# Mutating a nanobody against a Sel1 repeat protein

The target is a Sel1 repeat family protein from Verrucomicrobiales.

Target sequence: MEERIIDLKNKAQEGDVHAQTYLGYIYEVGRGVSRQLRESVQWYCMAAESGNEYAIEALKVLESRKHLKKEQ

Starting nanobody, numbered sequentially rather than by an antibody scheme: QVQLQESGGGLVQPGGSLRLSCSASGSISNFLLVGWYRQALGKQRELVANISSDGDPYYIDSVKGRFTISRDNAKNMVYLQMNSLKPEDTAVYFCNAMGFLTRSATRFYAYWGQGTQVTVSS

All structures and outcomes here are computed predictions, not laboratory measurements.

## Design 1: Asn50 to Ser, Pro57 to Ala

Problem: In the binder's CDR2, Asn50 hydrogen-bonds to target Arg38 and Gln42, while Pro57 grazes Arg38. How does predicted binding change with Ser50 and Ala57?

Solution: It improves greatly, and this design becomes the incumbent. Ser50 keeps the hydrogen bonds and Ala57 remains peripheral. In the binder's framework, Tyr37 gains a hydrogen bond to target Gln42, and Leu47 packs on Gln42 and forms a backbone hydrogen bond with Gln13. The shorter serine may let the framework settle closer, though the mutations are not tested separately.

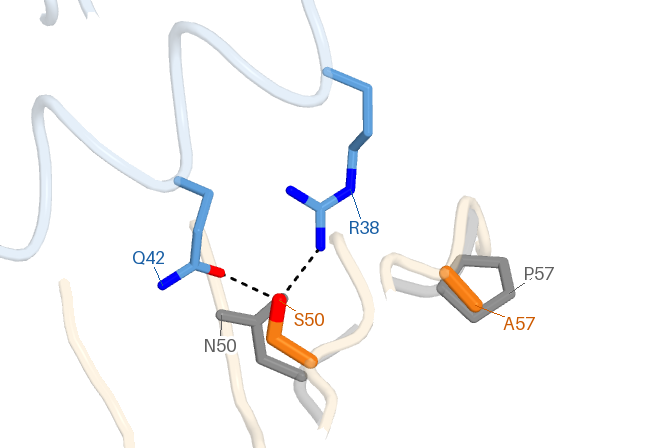
Asn50 to Ser and Pro57 to Ala near target Arg38 and Gln42, with old side chains gray, new ones orange and target residues blue. Only one of the repeated predictions is pictured each time, with dashes for its possible hydrogen bonds; some don't hold up in repeat predictions, and the text doesn't count them.

## Design 2: Tyr58 to Met, Phe108 to Val

Problem: Binder Tyr58 hydrogen-bonds to target Glu39 and packs on Glu39 and Gln42. Phe108, in CDR3, covers target Cys45, Ala48, Glu49, Ile56 and Leu59. Do Met58 and Val108 make the modelled binder stickier?

Solution: No, far less sticky. Met58 packs on Arg38, Glu39 and Gln42 without the hydrogen bond, and Val108 reaches only Ala48. Binder Trp112 also loses target Glu49, and Phe100 loses Ile56. Valine is probably too small for this largely hydrophobic patch.

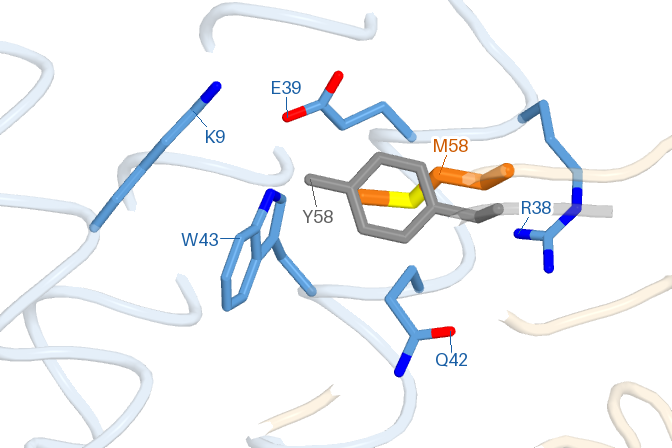
Tyr58 to Met beside target Arg38, Glu39 and Gln42.

## Design 3: Ser52 to Glu, Asp54 to Thr

Problem: Binder Ser52 brushes target Arg38, and Asp54 forms a salt bridge with target Lys66. Is the Glu52, Thr54 variant predicted to bind worse than the incumbent?

Solution: Yes, much worse. Glu52 takes over the salt bridge and packs on Val41, while Thr54 hardly meets Lys66. Binder Ser50 loses its bonds to Arg38, and Leu32 replaces Leu33 against Val41. The longer glutamate may disturb its neighbours.

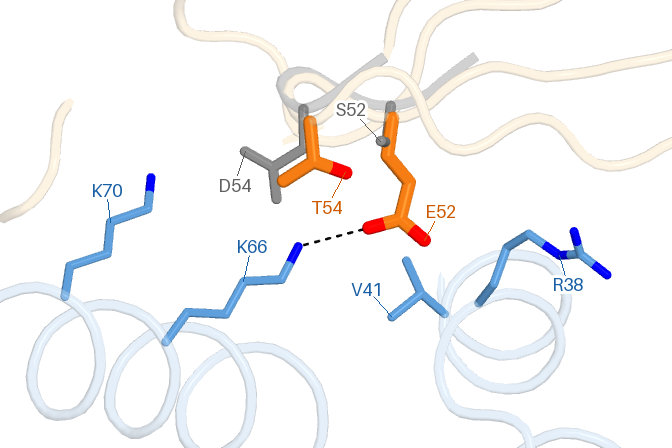
Ser52 to Glu and Asp54 to Thr near target Arg38, Val41, Lys66 and Lys70.

## Design 4: Leu32 to Phe, Tyr58 to Lys

Problem: Binder Leu32, in CDR1, rests on target Cys45, Leu59 and Glu63, and Tyr58 engages Glu39 and Gln42. Is the Phe32, Lys58 variant expected to be a stronger binder?

Solution: No, a far weaker one, with no reliable placement on the target. Phenylalanine may crowd the space leucine fills, and lysine gives up ring packing, but no contacts are available to check either idea.

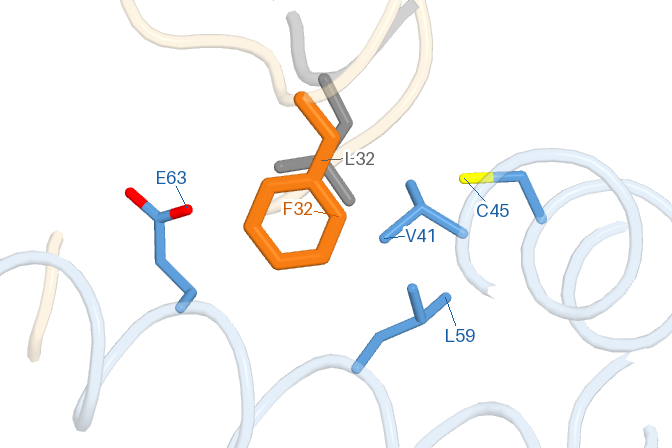
Leu32 to Phe near target Val41, Cys45, Leu59 and Glu63.

## Design 5: Leu32 to Phe, Tyr58 to Leu

Problem: Binder Leu32 sits against target Cys45, Leu59 and Glu63, and Tyr58 against Glu39 and Gln42. Is predicted binding preserved, improved or reduced with Phe32 and Leu58?

Solution: It is sharply reduced, and the binding mode is again uncertain. An uncharged residue at 58 brings no rescue. That casts suspicion on Phe32, although both designs also remove the tyrosine.

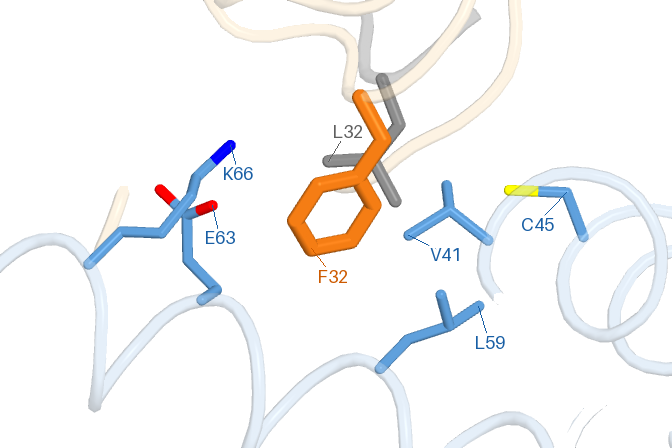
Leu32 to Phe among target Cys45, Leu59, Glu63 and Lys66.

## Design 6: Phe100 to Pro, Thr106 to Phe

Problem: In CDR3, Phe100 packs on target Ile56, Leu59 and Lys60, and Thr106 makes a backbone hydrogen bond with Lys60. Do Pro100 and Phe106 raise, lower or preserve computed binding?

Solution: They lower it. Pro100 makes no lasting contact, while Phe106 packs on Leu59 and Lys60 without the hydrogen bond. The relocated ring seems only a partial substitute, and proline may also reshape the loop.

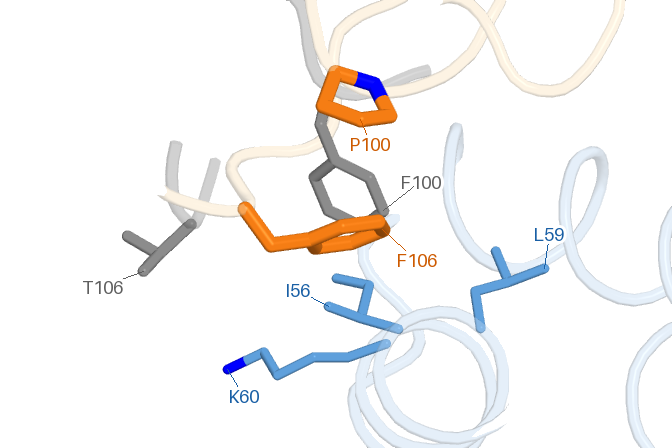
Phe100 to Pro and Thr106 to Phe beside target Ile56, Leu59 and Lys60.

## Design 7: Leu32 to Asn, Ser50 to Asn

Problem: Binder Leu32 touches target Cys45, Leu59 and Glu63, while Ser50 hydrogen-bonds to Arg38 and Gln42. Characterise the predicted binding outcome of asparagine at both positions.

Solution: Binding is severely impaired, and no dependable complex emerges. Asn32 puts a polar amide against a mostly nonpolar surface, and Asn50 undoes part of Design 1. Either could contribute.

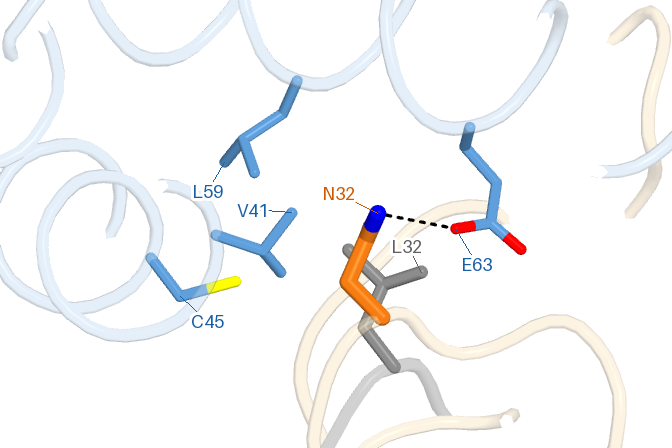
Leu32 to Asn near target Val41, Cys45, Leu59 and Glu63.

## Design 8: Ser50 to Asn, Phe108 to Ile

Problem: Binder Ser50 bonds to target Arg38 and Gln42, and Phe108 spans the patch around Ala48 and Leu59. Do Asn50 and Ile108 make the modelled binder stickier?

Solution: No, much less sticky, and its position is unresolved. The starting design engages the target with Asn50, so the reversion alone seems an incomplete explanation. Isoleucine is hydrophobic but may lack the ring's reach.

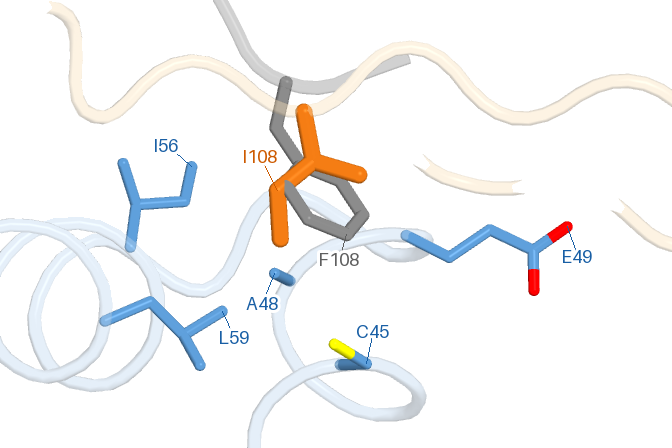
Phe108 to Ile, overlaid on the earlier pose, near target Cys45, Ala48, Ile56 and Leu59.

## Design 9: Tyr58 to Arg, Phe108 to Gln

Problem: Binder Tyr58 lies on target Glu39 and Gln42, and Phe108 on the patch around Ala48 and Leu59. Is the Arg58, Gln108 variant predicted to bind worse than the incumbent?

Solution: Yes, far worse, with no convincing docked arrangement. Arginine could in principle pair with Glu39, but target Arg38 is close enough that repulsion is plausible. Polar glutamine probably suits the hydrophobic patch poorly.

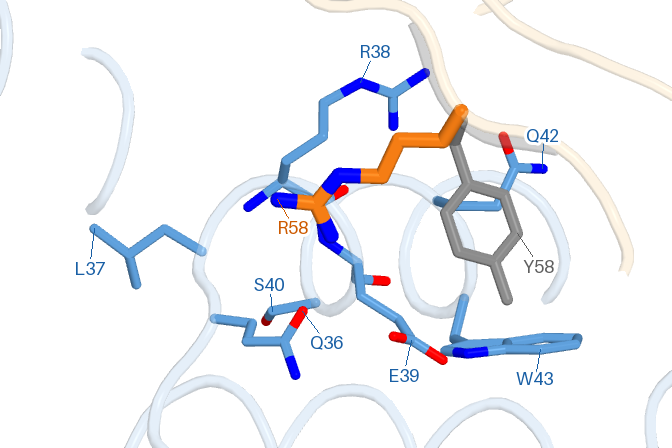
Tyr58 to Arg, overlaid on the earlier pose, near target Arg38, Glu39 and Gln42.

## Design 10: Ala57 to Pro, Thr106 to Met

Problem: Binder Ala57 skims target Arg38, and Thr106 has a backbone hydrogen bond with target Lys60. Is the Pro57, Met106 variant expected to be a stronger binder?

Solution: Yes, stronger, and it becomes the incumbent, retaining Ser50. Pro57 stays peripheral, and Met106 packs on Lys60 in place of the hydrogen bond. Binder Leu47 gains packing on target Met46, as does Ser52 on Arg38. Methionine may suit lysine's hydrocarbon stem, and proline may steady CDR2. Since the original proline is back, Ser50 looks the likelier source of the gain in Design 1.

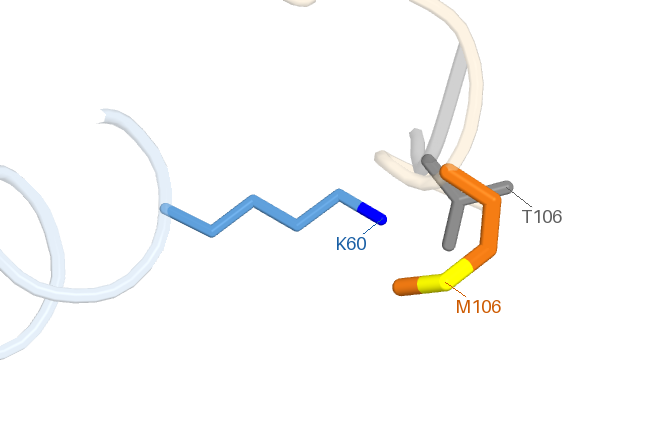
Thr106 to Met beside target Lys60.

## Design 11: Ile51 to Asp, Ser52 to Tyr

Problem: Binder Ile51 only grazes target Arg38, while Ser52 packs on it. Is predicted binding preserved, improved or reduced with Asp51 and Tyr52?

Solution: It is greatly reduced. Asp51 finds no stable partner. Tyr52 packs on Arg38 and Val41, and binder Asp56 gains a salt bridge with Arg38. However, binder Leu32 shifts from target Cys45 to Val41, Leu33 loses Val41, and Leu47 loses Met46. Tyrosine's bulk may displace them, and a charge at 51 may unsettle the fold.

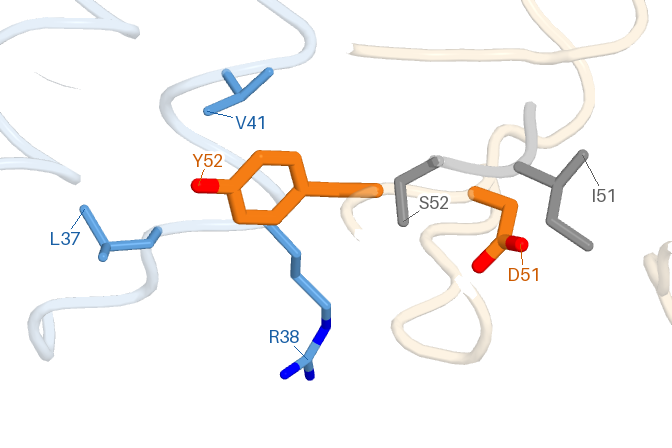
Ile51 to Asp and Ser52 to Tyr near target Leu37, Arg38 and Val41.

## Design 12: Leu33 to Arg, Ser52 to Arg

Problem: Binder Leu33 packs on target Val41, Gln42 and Cys45, and Ser52 on Arg38. Does arginine at both positions raise, lower or preserve computed binding?

Solution: It lowers it steeply, and the binder docks differently. Arg33 now packs on target Tyr54, and Arg52 forms a salt bridge with target Glu28. The original site, with nonpolar Val41 and positive Arg38, probably cannot accommodate these long cations.

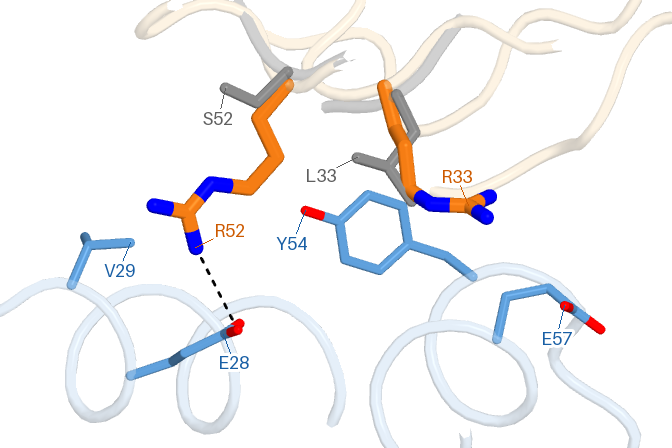
Leu33 to Arg and Ser52 to Arg near target Glu28 and Tyr54, with the old binder overlaid on the new pose.

## Design 13: Ser52 to Leu, Phe100 to Tyr

Problem: Binder Ser52 meets target Arg38, and Phe100 lies on Ile56, Leu59 and Lys60. Characterise the predicted binding outcome of Leu52 with Tyr100.

Solution: Binding is badly impaired. Leu52 packs on Arg38 and Val41, and binder Asp56 gains a salt bridge with Arg38, but Tyr100 has no persistent contact. Binder Leu33 loses target Val41, Leu47 loses Met46, and Ser50 loses its backbone bond with Arg38. Bulk at 52 again seems disruptive, and tyrosine's hydroxyl may fit the nonpolar patch poorly.

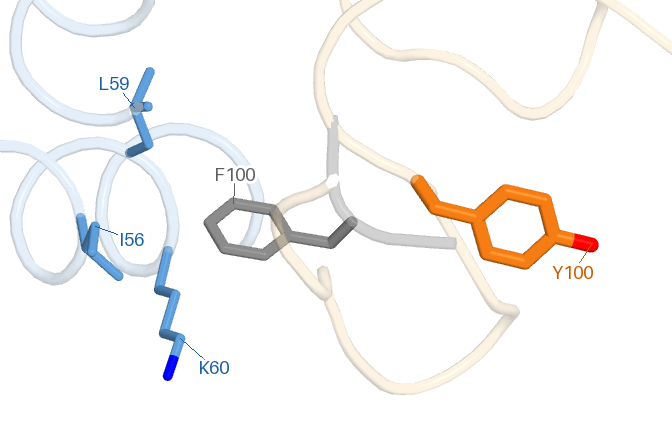
Phe100 to Tyr beside target Ile56, Leu59 and Lys60.

## Design 14: Leu32 to Phe, Ser53 to Gln

Problem: Binder Leu32 contacts target Cys45, Leu59 and Glu63, and Ser53 hydrogen-bonds to Lys66. Do Phe32 and Gln53 make the modelled binder stickier?

Solution: No, far less sticky, with no trustworthy pose. Phe32 now fares poorly even with Tyr58 intact, strengthening the case for crowding at 32, although Gln53 may share the blame.

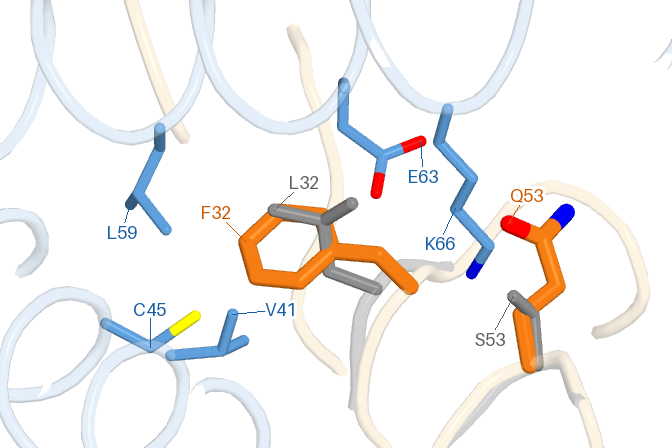
Leu32 to Phe and Ser53 to Gln, overlaid on the earlier pose, near target Cys45, Leu59, Glu63 and Lys66.

## Design 15: Tyr58 to Phe, Met106 to Thr

Problem: Binder Tyr58 hydrogen-bonds to target Glu39 and packs on Glu39 and Gln42, while Met106 rests on Lys60. Is the Phe58, Thr106 variant predicted to bind worse than the incumbent?

Solution: No, it is about equivalent, and the incumbent stays. Phe58 packs on Arg38, Glu39 and Gln42, and Thr106 only brushes Ile56 and Lys60. Unless the mutations offset each other, neither the hydroxyl at 58 nor methionine at 106 is essential.

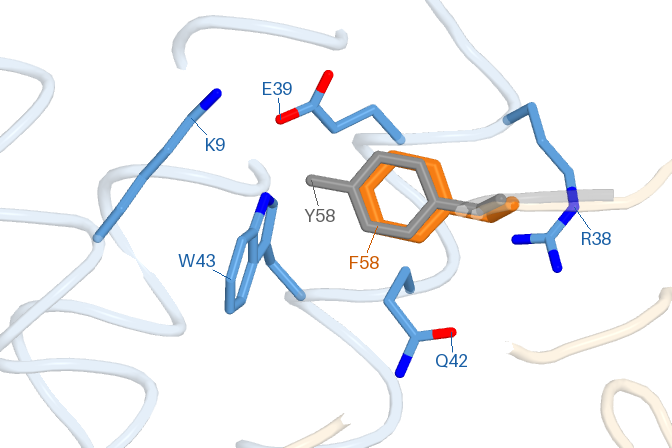
Tyr58 to Phe beside target Arg38, Glu39 and Gln42.

## Design 16: Met98 to Tyr, Ala110 to Lys

Problem: In CDR3, Met98 packs on target Cys45, and Ala110 on target Glu49. Is the Tyr98, Lys110 variant expected to be a stronger binder?

Solution: No, a weaker one. Tyr98 keeps Cys45, both new residues pack on Glu49, and they hydrogen-bond to it, Lys110 through the glutamate's backbone. Binder Leu32 gains target Val41, but Ser52 loses its packing on Arg38 and Phe100 loses Ile56. The larger side chains may shift the interface, though the contacts do not clearly explain the decline.

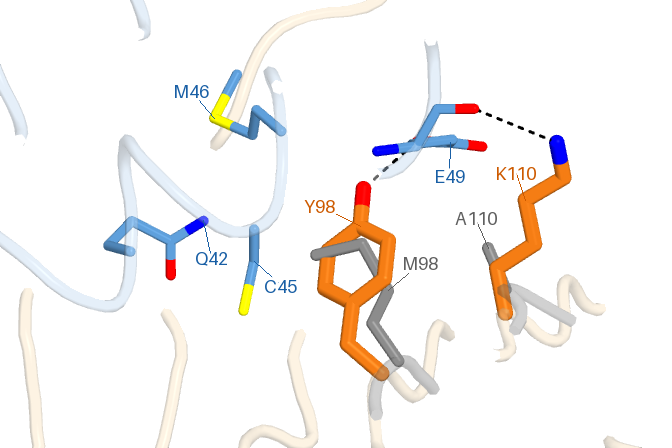
Met98 to Tyr and Ala110 to Lys near target Cys45, Met46 and Glu49.

## Design 17: Asp56 to Val, Phe108 to Leu

Problem: Binder Asp56 packs on target Arg38 and shares a backbone hydrogen bond with it. Phe108 covers Cys45, Ala48, Glu49 and Leu59. Is predicted binding preserved, improved or reduced with Val56 and Leu108?

Solution: It is heavily reduced, and the binder cannot be placed reliably. Valine removes a negative charge beside Arg38, and leucine may be another inadequate substitute for the ring.

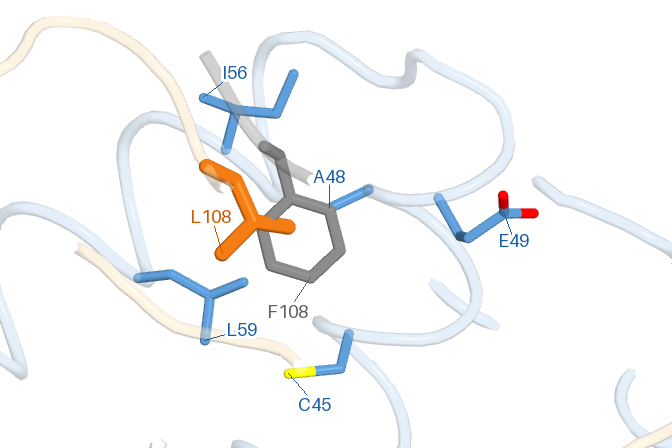
Phe108 to Leu near target Cys45, Ala48, Glu49, Ile56 and Leu59.

## The final design and what the target wants

Design 10 is the best overall. It carries Asn50 to Ser and Thr106 to Met, has a confidently modelled interface, and is predicted to bind far better than the start.

Final sequence: QVQLQESGGGLVQPGGSLRLSCSASGSISNFLLVGWYRQALGKQRELVASISSDGDPYYIDSVKGRFTISRDNAKNMVYLQMNSLKPEDTAVYFCNAMGFLTRSAMRFYAYWGQGTQVTVSS

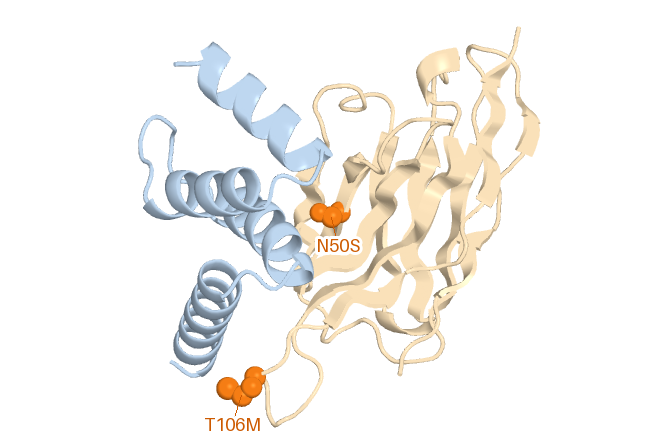
The final complex, with the target pale blue, the binder pale orange and the side chains that differ from the start as orange spheres.

Because mutations come in pairs, each position's preference is an inference. The predictions favor hydrophobic cover for the target's helical face at Val41, Cys45, Ala48, Ile56 and Leu59, supplied by binder Leu32, Leu33, Met98, Phe100 and Phe108. At 106, methionine or threonine can serve beside target Lys60.

Around target Arg38, Glu39 and Gln42, they favor small serines at binder positions 50 and 52, aspartate at 56, and tyrosine or phenylalanine at 58. Binder Ser53 and Asp54 provide polar partners for target Lys66, with Asp54 also reaching Lys70. The framework contributes too, through Tyr37 and Leu47 at target Gln42 and Trp112 at Glu49.

The predictions disfavor larger side chains at binder position 52, phenylalanine or polar residues at 32, arginine at 33, and replacing either Phe100 or Phe108. New salt bridges and hydrogen bonds bring no predicted benefit here when they come at the cost of existing packing.